# Single mutations at the interface of a nanobody and a CYTH domain-containing protein

A lone tyrosine, set on a helix near the end of the chain, stands out in the site examined here, which also takes in nearby strands and loops. The target was a CYTH domain-containing protein from Pentatominae, possibly a single domain of it, and the binder was a nanobody.

Target sequence: MSVNKRNIEIKACIKDITELLEKVKSHSDTKEEIIRQEDHFFNAIHGRLKLRILEDDKAQLICYERDDRAGPKLSKYSIALCEDAENMKTVLSTSLGIKGSVKKTRHLFFIKNTRIHVDEVENLGDFIEFEVVLDENQTEEDGKTVAYDLMKLLGVHESDLICGAYMDMILSTKT

Starting nanobody: DVQLVESGGGLVQPGGSLRLSCAASESNFSKYLRAWYRQGPGEQRELVAVITGDGSTNYADSVKGRFTISRDNAKNMVYLLMSNLRPEDTAVYYCNRNGLDPWGQGTQVTVSS

Backbone model:
């Protein structure tokens, strides 16, 4: 069982993933970590529910709210760690039904208190996400300021956020 | 760099049909979601239809049931079949993969009696 976290998140579309990865690498505090993920989305009475299958047969059951507005926004989610990914998928699929699945390759970096995800999403395209992790002393506005500063540093423009929000909105009826 | 060439627009009467085509020069065509946008006079571009690399589709409510997006990954082509056209469908139509530069010149669709 994982704990709830407070994040300020943005999502944007990427024009040139090679160029963006070079920029992120040059500012990153950490070495690149590459994670393959397979997200399966299920019908839920409240919020959104997905099973994220990772490499090494690890999985995460994630409950979250989707806010498809553009720009930095507060995100709340709950995560339960799971070890039997295939049976969990079968149980959830049988009981709830699968709405859809998404496969991605995630390039993970950190810049200070911010997780940077550069995602290659099969059949959809390439996306960057910032997850500014707020500590107890930071307000939402502190986190939004960090997010906007990182956008400028990495060359992520407001129109890129609008694209990400549109894609989330259009695909949310599927997932 | 990516080049996008839209074609197939024209003048048509209400209730008519047109088929738009988009040629993309991108080497990773099938990797990406493809989309049609439109921009009417004095309006912002709006998303009309999307198709994923593996063929799943979604449509704006205003065109659902009348427009069909399709793709040919072998030819790097995206199509928009527009049926039962209305005057409010008058716009320049553009194809794009994620709503960002570069944009093609677009193709004009005019629906008038």
């Amino acid at each position: 069982m994982s704990v709830n976290k407070r994040n300020i998140e943005i999502k944007a579309c990427i024009k040139d993933i090679t160029e963006l990865l070079e920029k992120v690498k040059s500012h990153s505090d950490t070495k690149e970590e590459i994670i393959r993920q397979e997200d399966h989305f299920f019908n839920a009475i409240h919020g959104r529910l997905k099973l994220r299958i990772l490499e090494d047969d690890k999985a995460q059951l994630i409950c979250y709210e989707r806010d498809d507005r553009a720009g930095p926004k507060l995100s709340k989610y709950s995560i339960a760690l799971c070890e039997d990914a295939e049976n969990m998928k079968t149980v959830l699929s049988t009981s709830l039904g699968i709405k859809g699945s998404v496969k991605k390759t995630r390039h993970l970096f950190f810049i200070k208190n911010t997780r940077i995800h550069v995602d290659e999403v099969e059949n959809l395209g390439d996306f960057i996400e910032f997850e500014v992790v707020l500590d107890e002393n930071q307000t939402e506005e502190d986190g939004k300021t960090v997010a906007y500063d990182l956008m400028k540093l990495l060359g992520v423009h407001e129109s890129d956020l609008i694209c990400g929000a549109y894609m989330d909105m259009i695909l949310s009826t599927k997932t | 760099d990516v080049q996008l060439v839209e074609s197939g627009g024209g003048l048509v009467q209400p209730g008519g049909s047109l088929r738009l085509s988009c040629a993309a020069s991108e080497s990773n065509f099938s990797k990406y979601l493809r989309a049609w946008y439109r921009q009417g006079p004095g309006e912002q571009r709006e998303l009309v239809a999307v198709i994923t690399g593996d063929g799943s589709t979604n449509y704006a409510d205003s065109v659902k049931g009348r427009f069909t997006i399709s793709r040919d990954n072998a030819k790097n082509m995206v199509y928009l079949l527009m049926s039962n056209l209305r005057p409010e469908d008058t716009a320049v139509y553009y194809c794009n993969r994620n709503g960002l530069d570069p944009w093609g010149q677009g193709t004009q669709v005019t629906v008038s009696s």

All structures, and every judgment of whether a mutation helped, harmed or preserved binding, were computed rather than measured. Residues are numbered sequentially along each chain, not by an antibody scheme.

In the starting model, the nanobody's CDR1 and CDR2 met the target around N123 and L124, its L47 and V50 rested on target I170, and its CDR3 reached target C13, K15, D160 and C163. Each candidate added one nanobody mutation to the best design so far and was compared with that design.

## 1. G99->K

The CDR3 mutation G99->K ranked worse than the starting design. Glycine had grazed target C163, whereas lysine found no stable partner. The nanobody shifted on the target, and its L100 came against target I14. A long, charged side chain may have been hard to accommodate without a compensating contact. Glycine was retained.

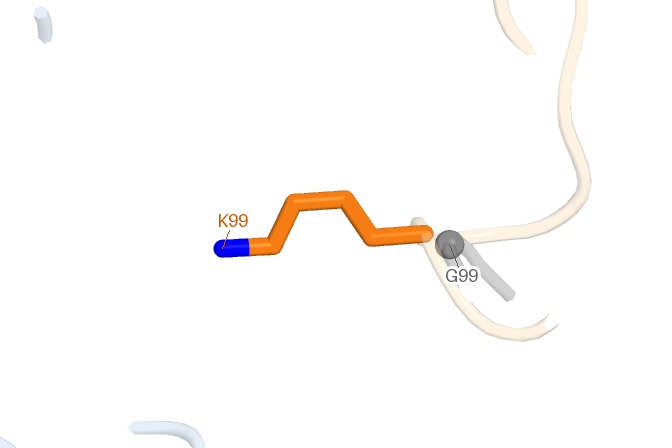
G99->K, with no target residue near enough to draw; close-ups show the old side chain in gray, the new one in orange and target residues in blue. Each close-up shows one of several predicted models, with close polar atoms joined by dashes; a bond that most other predictions lack is treated as absent in the text.

## 2. N58->Y

In CDR2, the predicted effect of N58->Y was negative. Asparagine had lightly touched target I170 and T173, and tyrosine packed against M169 and T173. This closer contact did not account for the poorer result, and the mutation was dropped.

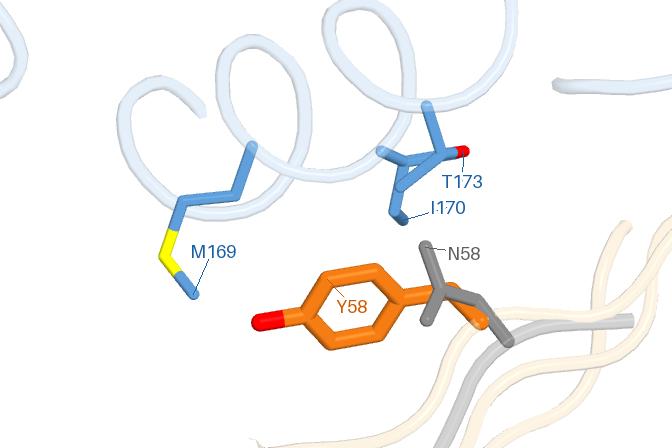
N58->Y beside target M169, I170 and T173.

## 3. G99->H

G99->H in CDR3 was predicted to be beneficial. In place of glycine's light contact with target C163, histidine brushed S159, L161 and Y166. Elsewhere, nanobody L33, L47 and S56 gained packing against target I170, M169 and K174, respectively. Because histidine itself touched so lightly, the benefit may have come from better seating of the wider interface. This candidate became the best design so far.

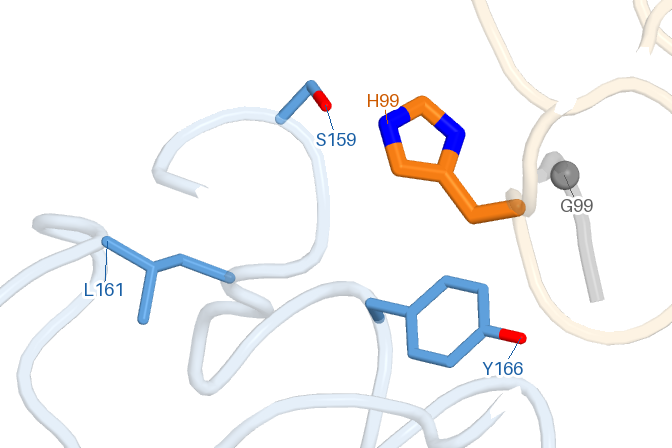
G99->H with target S159, L161 and Y166.

## 4. K31->Y

The CDR1 mutation K31->Y gave a poorer predicted binder and was not kept. Lysine, which formed salt bridges with target E120 and D126 at the start, by now only skimmed N123 and L124. Tyrosine made backbone hydrogen bonds with those two residues, and both packed against and bonded to G125 and D126. However, nanobody L33 lost its backbone bond to target N123, S56 its packing against K174, and N58 its bond to the S172 backbone. These losses may have outweighed the local gains.

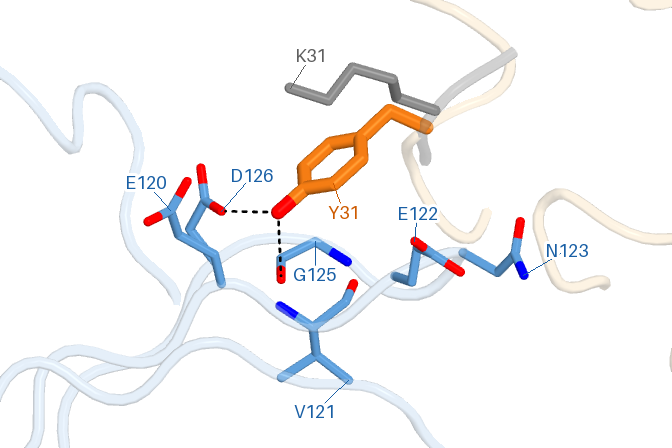
K31->Y near target E120, N123, G125 and D126.

## 5. H99->L

H99->L ranked far worse. Histidine's light contacts with target S159, L161 and Y166 gave way to equally light ones with I162 and C163, and the nanobody moved. It gained some contacts, including framework Y37 against target Y166, but its L47 left target M169, and its T52 and S56 left T173. As with lysine, the cost seemed to lie in how this CDR3 position seated the whole binder. Histidine stayed.

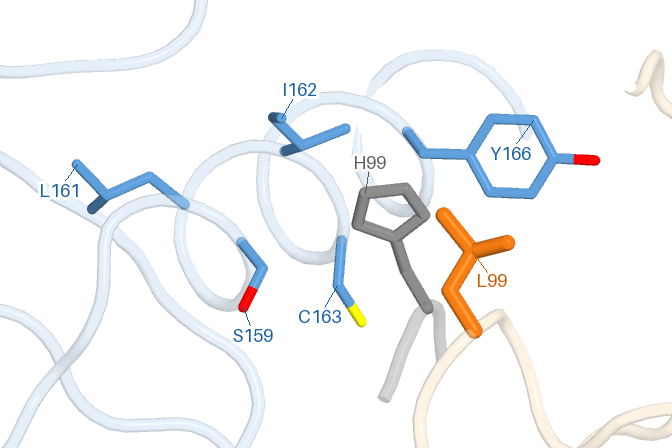
H99->L among target S159, L161, I162, C163 and Y166.

## 6. L33->I

L33->I in CDR1 was predicted to be neutral. Both isomers made backbone hydrogen bonds with target N123 and L124 and lay against L124 and I170, suggesting that this hydrophobic patch accepted either branching pattern. Nanobody N58 lost its bond to the target S172 backbone at no evident cost. Leucine was retained.

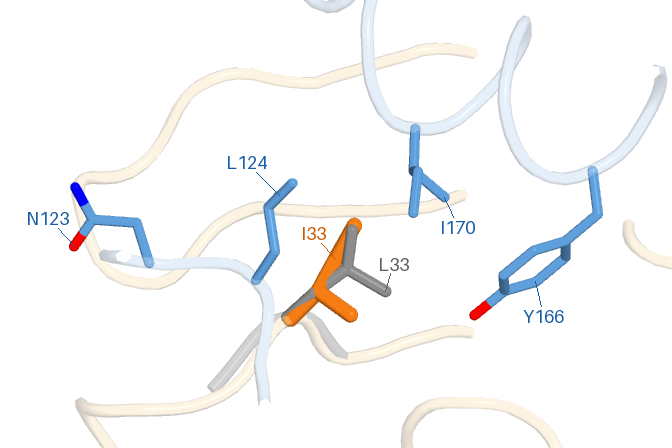
L33->I with target N123, L124, Y166 and I170.

## 7. N58->E

N58->E was computed to be unfavorable. Asparagine now hydrogen-bonded to the backbone of target M169 and S172 and packed against M169 and T173; glutamate only grazed T173 and K174. Its CDR2 neighbors also loosened, with T52 and S56 leaving target T173 and T57 losing its backbone bond to K174, although nanobody Y37 and H99 gained packing. A carboxylate cannot donate hydrogen bonds to backbone carbonyls as an amide can, which may have contributed. The mutation was discarded.

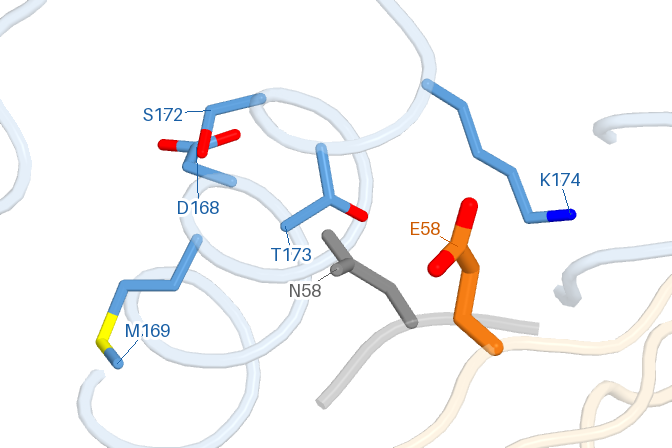
N58->E alongside target M169, S172, T173 and K174.

## 8. D101->S

For D101->S in CDR3, the predicted effect was positive. Aspartate had made only marginal contact with target K15 and S159. Serine hydrogen-bonded through its backbone to K15 and D160, and through its hydroxyl to S159 and D160. Nanobody N98 also gained packing against target F127, and H99 against I162. A small, neutral donor probably suited the acidic D160 better than another negative charge did. The mutation was carried forward with H99.

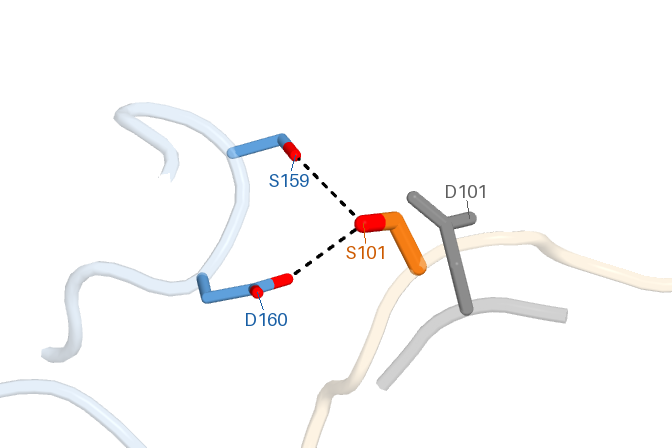
D101->S next to target S159 and D160.

## 9. R97->F

The CDR3 mutation R97->F was predicted to be strongly deleterious. Arginine had hydrogen-bonded to the backbone of target K15, but phenylalanine, whose ring has no donor, made no lasting contact. Nanobody N98 lost its bond to the target L124 backbone, and S101 its bonds to D160. Arginine thus appeared to anchor the surrounding loop, and it was kept.

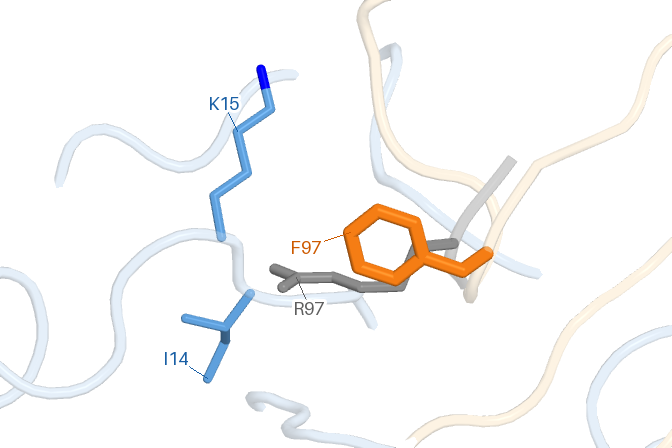
R97->F with target I14 and K15.

## 10. L33->F

With L33->F in CDR1, the candidate ranked far worse and was set aside. Phenylalanine preserved leucine's backbone bond with target L124 and its packing against L124 and I170, and it also reached Y166. Meanwhile, nanobody N98 lost its hydrogen bonds to target Y166 and the L124 backbone. The larger ring may have crowded a region shared by CDR1 and CDR3.

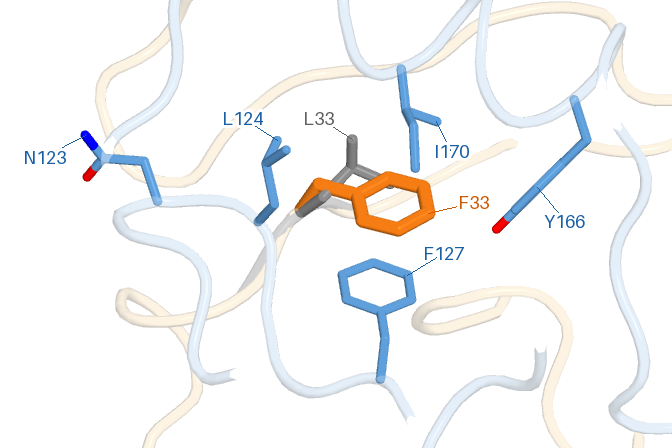
L33->F among target L124, F127, Y166 and I170.

## 11. S101->G

S101->G produced a poorer predicted binder. Serine's hydrogen bonds with target K15, S159 and D160 were replaced by a glancing contact with K15. Glycine has no hydroxyl, and its flexibility may also have loosened the CDR3 backbone, so small size alone seemed insufficient. Serine remained.

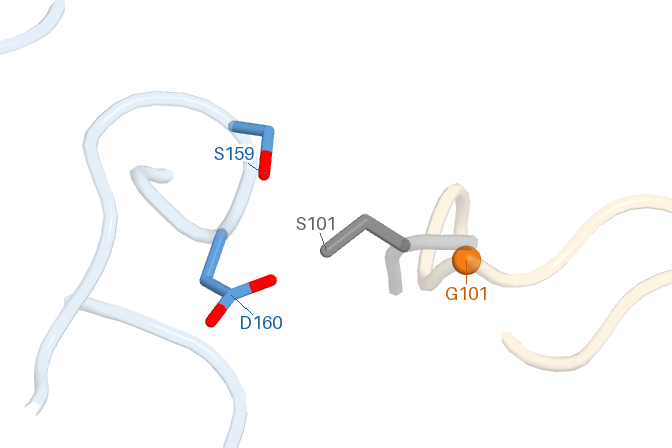
S101->G beside target S159 and D160.

## 12. L33->Y

L33->Y was computed to be highly unfavorable. Tyrosine kept leucine's contacts with target L124 and I170, adding packing and a hydrogen bond with Y166. Nanobody N58 and N98 gained hydrogen bonds too, but S56 lost its packing against target T173 and K174, and T57 its backbone bond with K174. Both aromatic residues fared badly where isoleucine was tolerated, pointing to a size limit. Leucine again stayed.

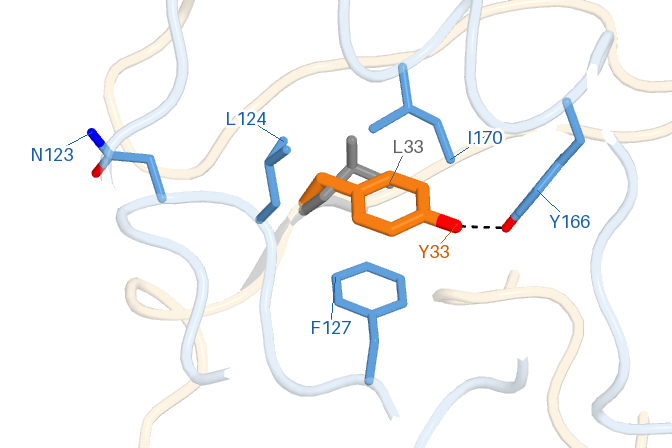
L33->Y with target L124, F127, Y166 and I170.

## 13. S101->E

The predicted effect of S101->E was negative, and it was not adopted. Glutamate preserved the backbone hydrogen bond to target K15 but lost serine's bonds to S159 and D160. Taken with aspartate and glycine, this suggested a preference for a short hydrogen-bond donor beside the target's acidic side chain.

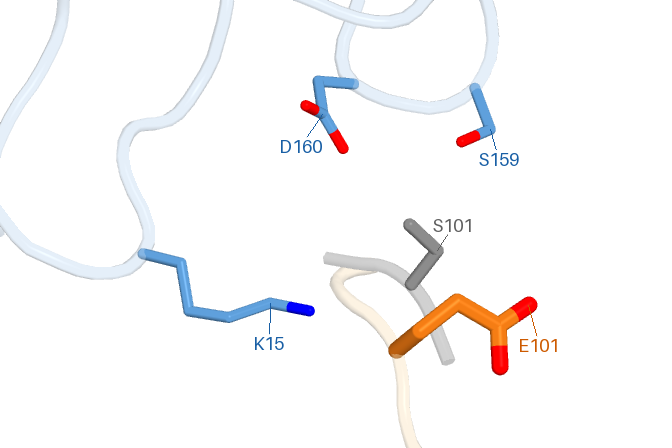
S101->E near target K15, S159 and D160.

## 14. Y59->K

Y59->K in CDR2 ranked better. Tyrosine and lysine each made only slight contact with target M169, so the contacts offered no explanation for the advantage of a flexible, charged side chain over a ring. K59 joined H99 and S101 in the best design so far.

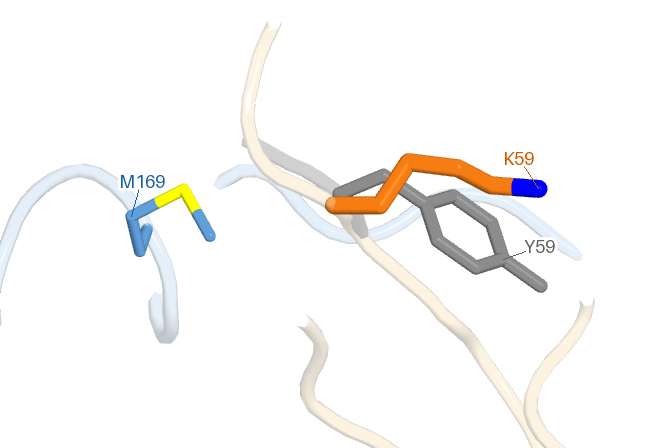
Y59->K beside target M169.

## 15. P102->Q

At the end of CDR3, P102->Q gave a far poorer predicted binder. Glutamine packed against target K15, which proline had only brushed, and nanobody T52 and S101 gained packing. However, nanobody L33 came away from target I170, and framework L47 from Y166 and M169. Proline's rigid ring may have maintained a loop shape that supported these distant contacts. It was retained.

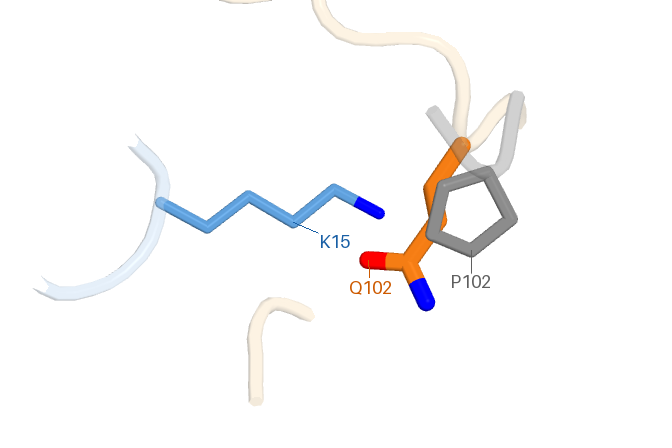
P102->Q with target K15.

## 16. S56->Y

The CDR2 mutation S56->Y had a strongly negative predicted effect. Both residues lay against target T173 and K174, so the ring added no new partner, while nanobody N98 lost its packing against target Y166. Extra bulk may have disturbed the fit, though the local contacts did not explain so large a decline. The mutation was dropped.

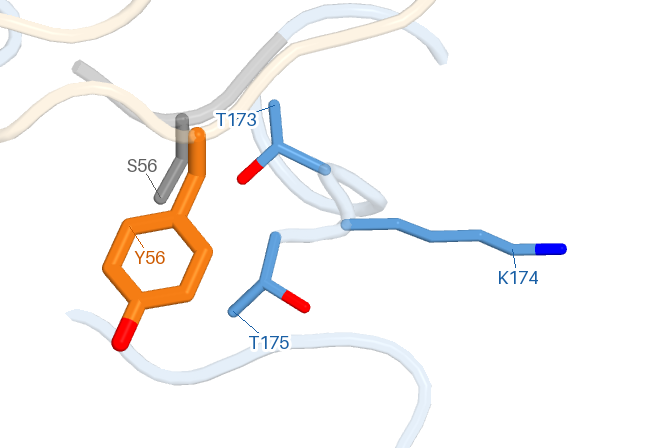
S56->Y alongside target T173, K174 and T175.

## 17. P102->S

P102->S was predicted to be highly deleterious. Serine turned proline's slight contact with target K15 into a hydrogen bond. Within CDR3, however, N98 lost its packing against target Y166, and H99 lost both its bond to the S159 backbone and its packing against I162. Both replacements engaged K15 more closely yet ranked far worse, consistent with a structural role for proline, which stayed.

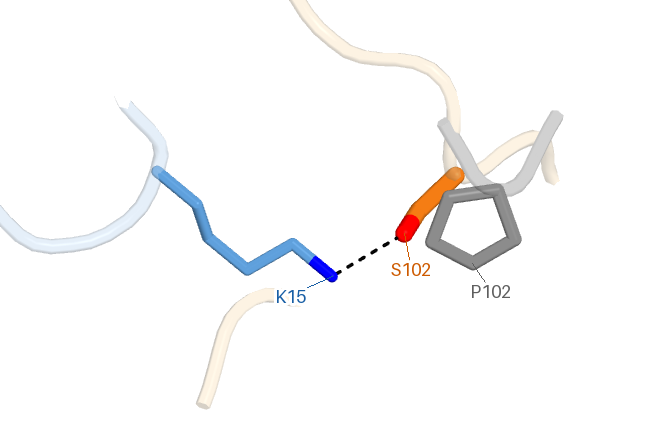
P102->S next to target K15.

## 18. N58->K

N58->K in CDR2 ranked far worse and was discarded. Lysine still lay against target M169 but lacked asparagine's bond to that residue's backbone and its packing against T173. Nanobody V50, T57 and N98 also lost contacts with target I170, K174 and Y166, respectively. Aromatic, acidic and basic replacements had all been unfavorable, suggesting that the compact amide fitted best.

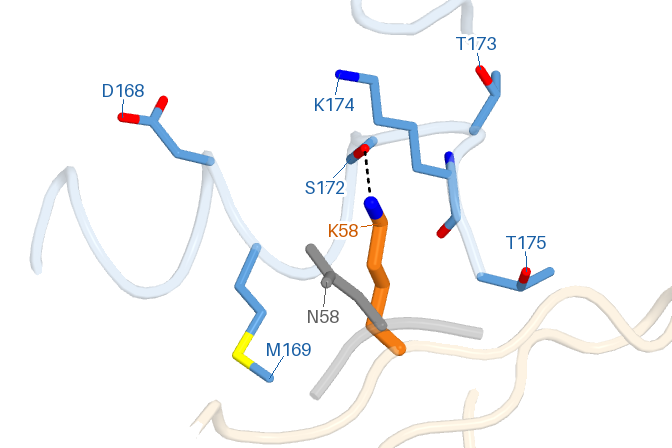
N58->K among target M169, S172, T173 and K174.

## The final design and the target's preferences

The best design overall was candidate 14, which combined G99->H, D101->S and Y59->K. It ranked far better than the starting nanobody, and its interface was predicted with confidence.

Final nanobody: DVQLVESGGGLVQPGGSLRLSCAASESNFSKYLRAWYRQGPGEQRELVAVITGDGSTNKADSVKGRFTISRDNAKNMVYLLMSNLRPEDTAVYYCNRNHLSPWGQGTQVTVSS

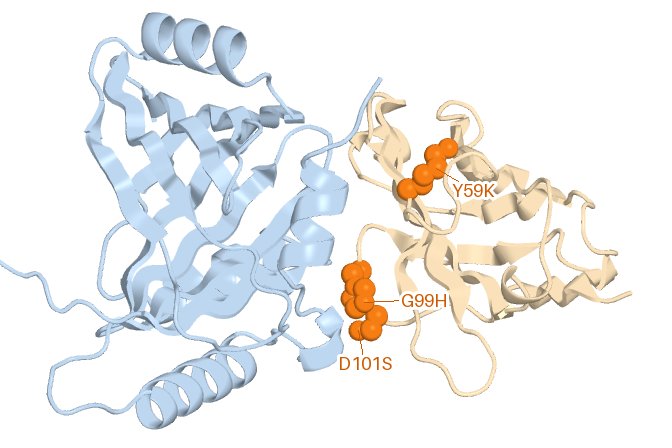
The final complex, with the target in pale blue, the nanobody in pale orange and side chains that differ from the start as orange spheres.

The predictions favored a medium-sized aliphatic residue, leucine or isoleucine, at nanobody position 33, against target L124 and I170. Nanobody L47 and V50 extended this hydrophobic contact over target Y166, M169 and I170, while T52, G53 and D54 held target N123, although these positions were not varied. Along the target's C-terminal stretch, compact polar residues were preferred: serine at 56 and asparagine at 58, flanking the backbone bond between nanobody T57 and target K174.

In CDR3, the favored residues were arginine at 97, bonding to the backbone of target I14 and K15; histidine at 99, which in the final model bonded to the S159 backbone and packed against I162 and Y166; and serine at 101, bonding to S159 and D160. The unvaried nanobody N98 bridged target L124 and Y166, and L100 covered C13 to K15. Proline at 102 and lysine at 59 were preferred despite little direct contact.

The predictions argued against aromatic rings at 31, 33, 56 and 97, larger residues at 58, lysine or leucine at 99, and acids or glycine at 101. New local contacts often brought no predicted benefit when established ones were lost elsewhere.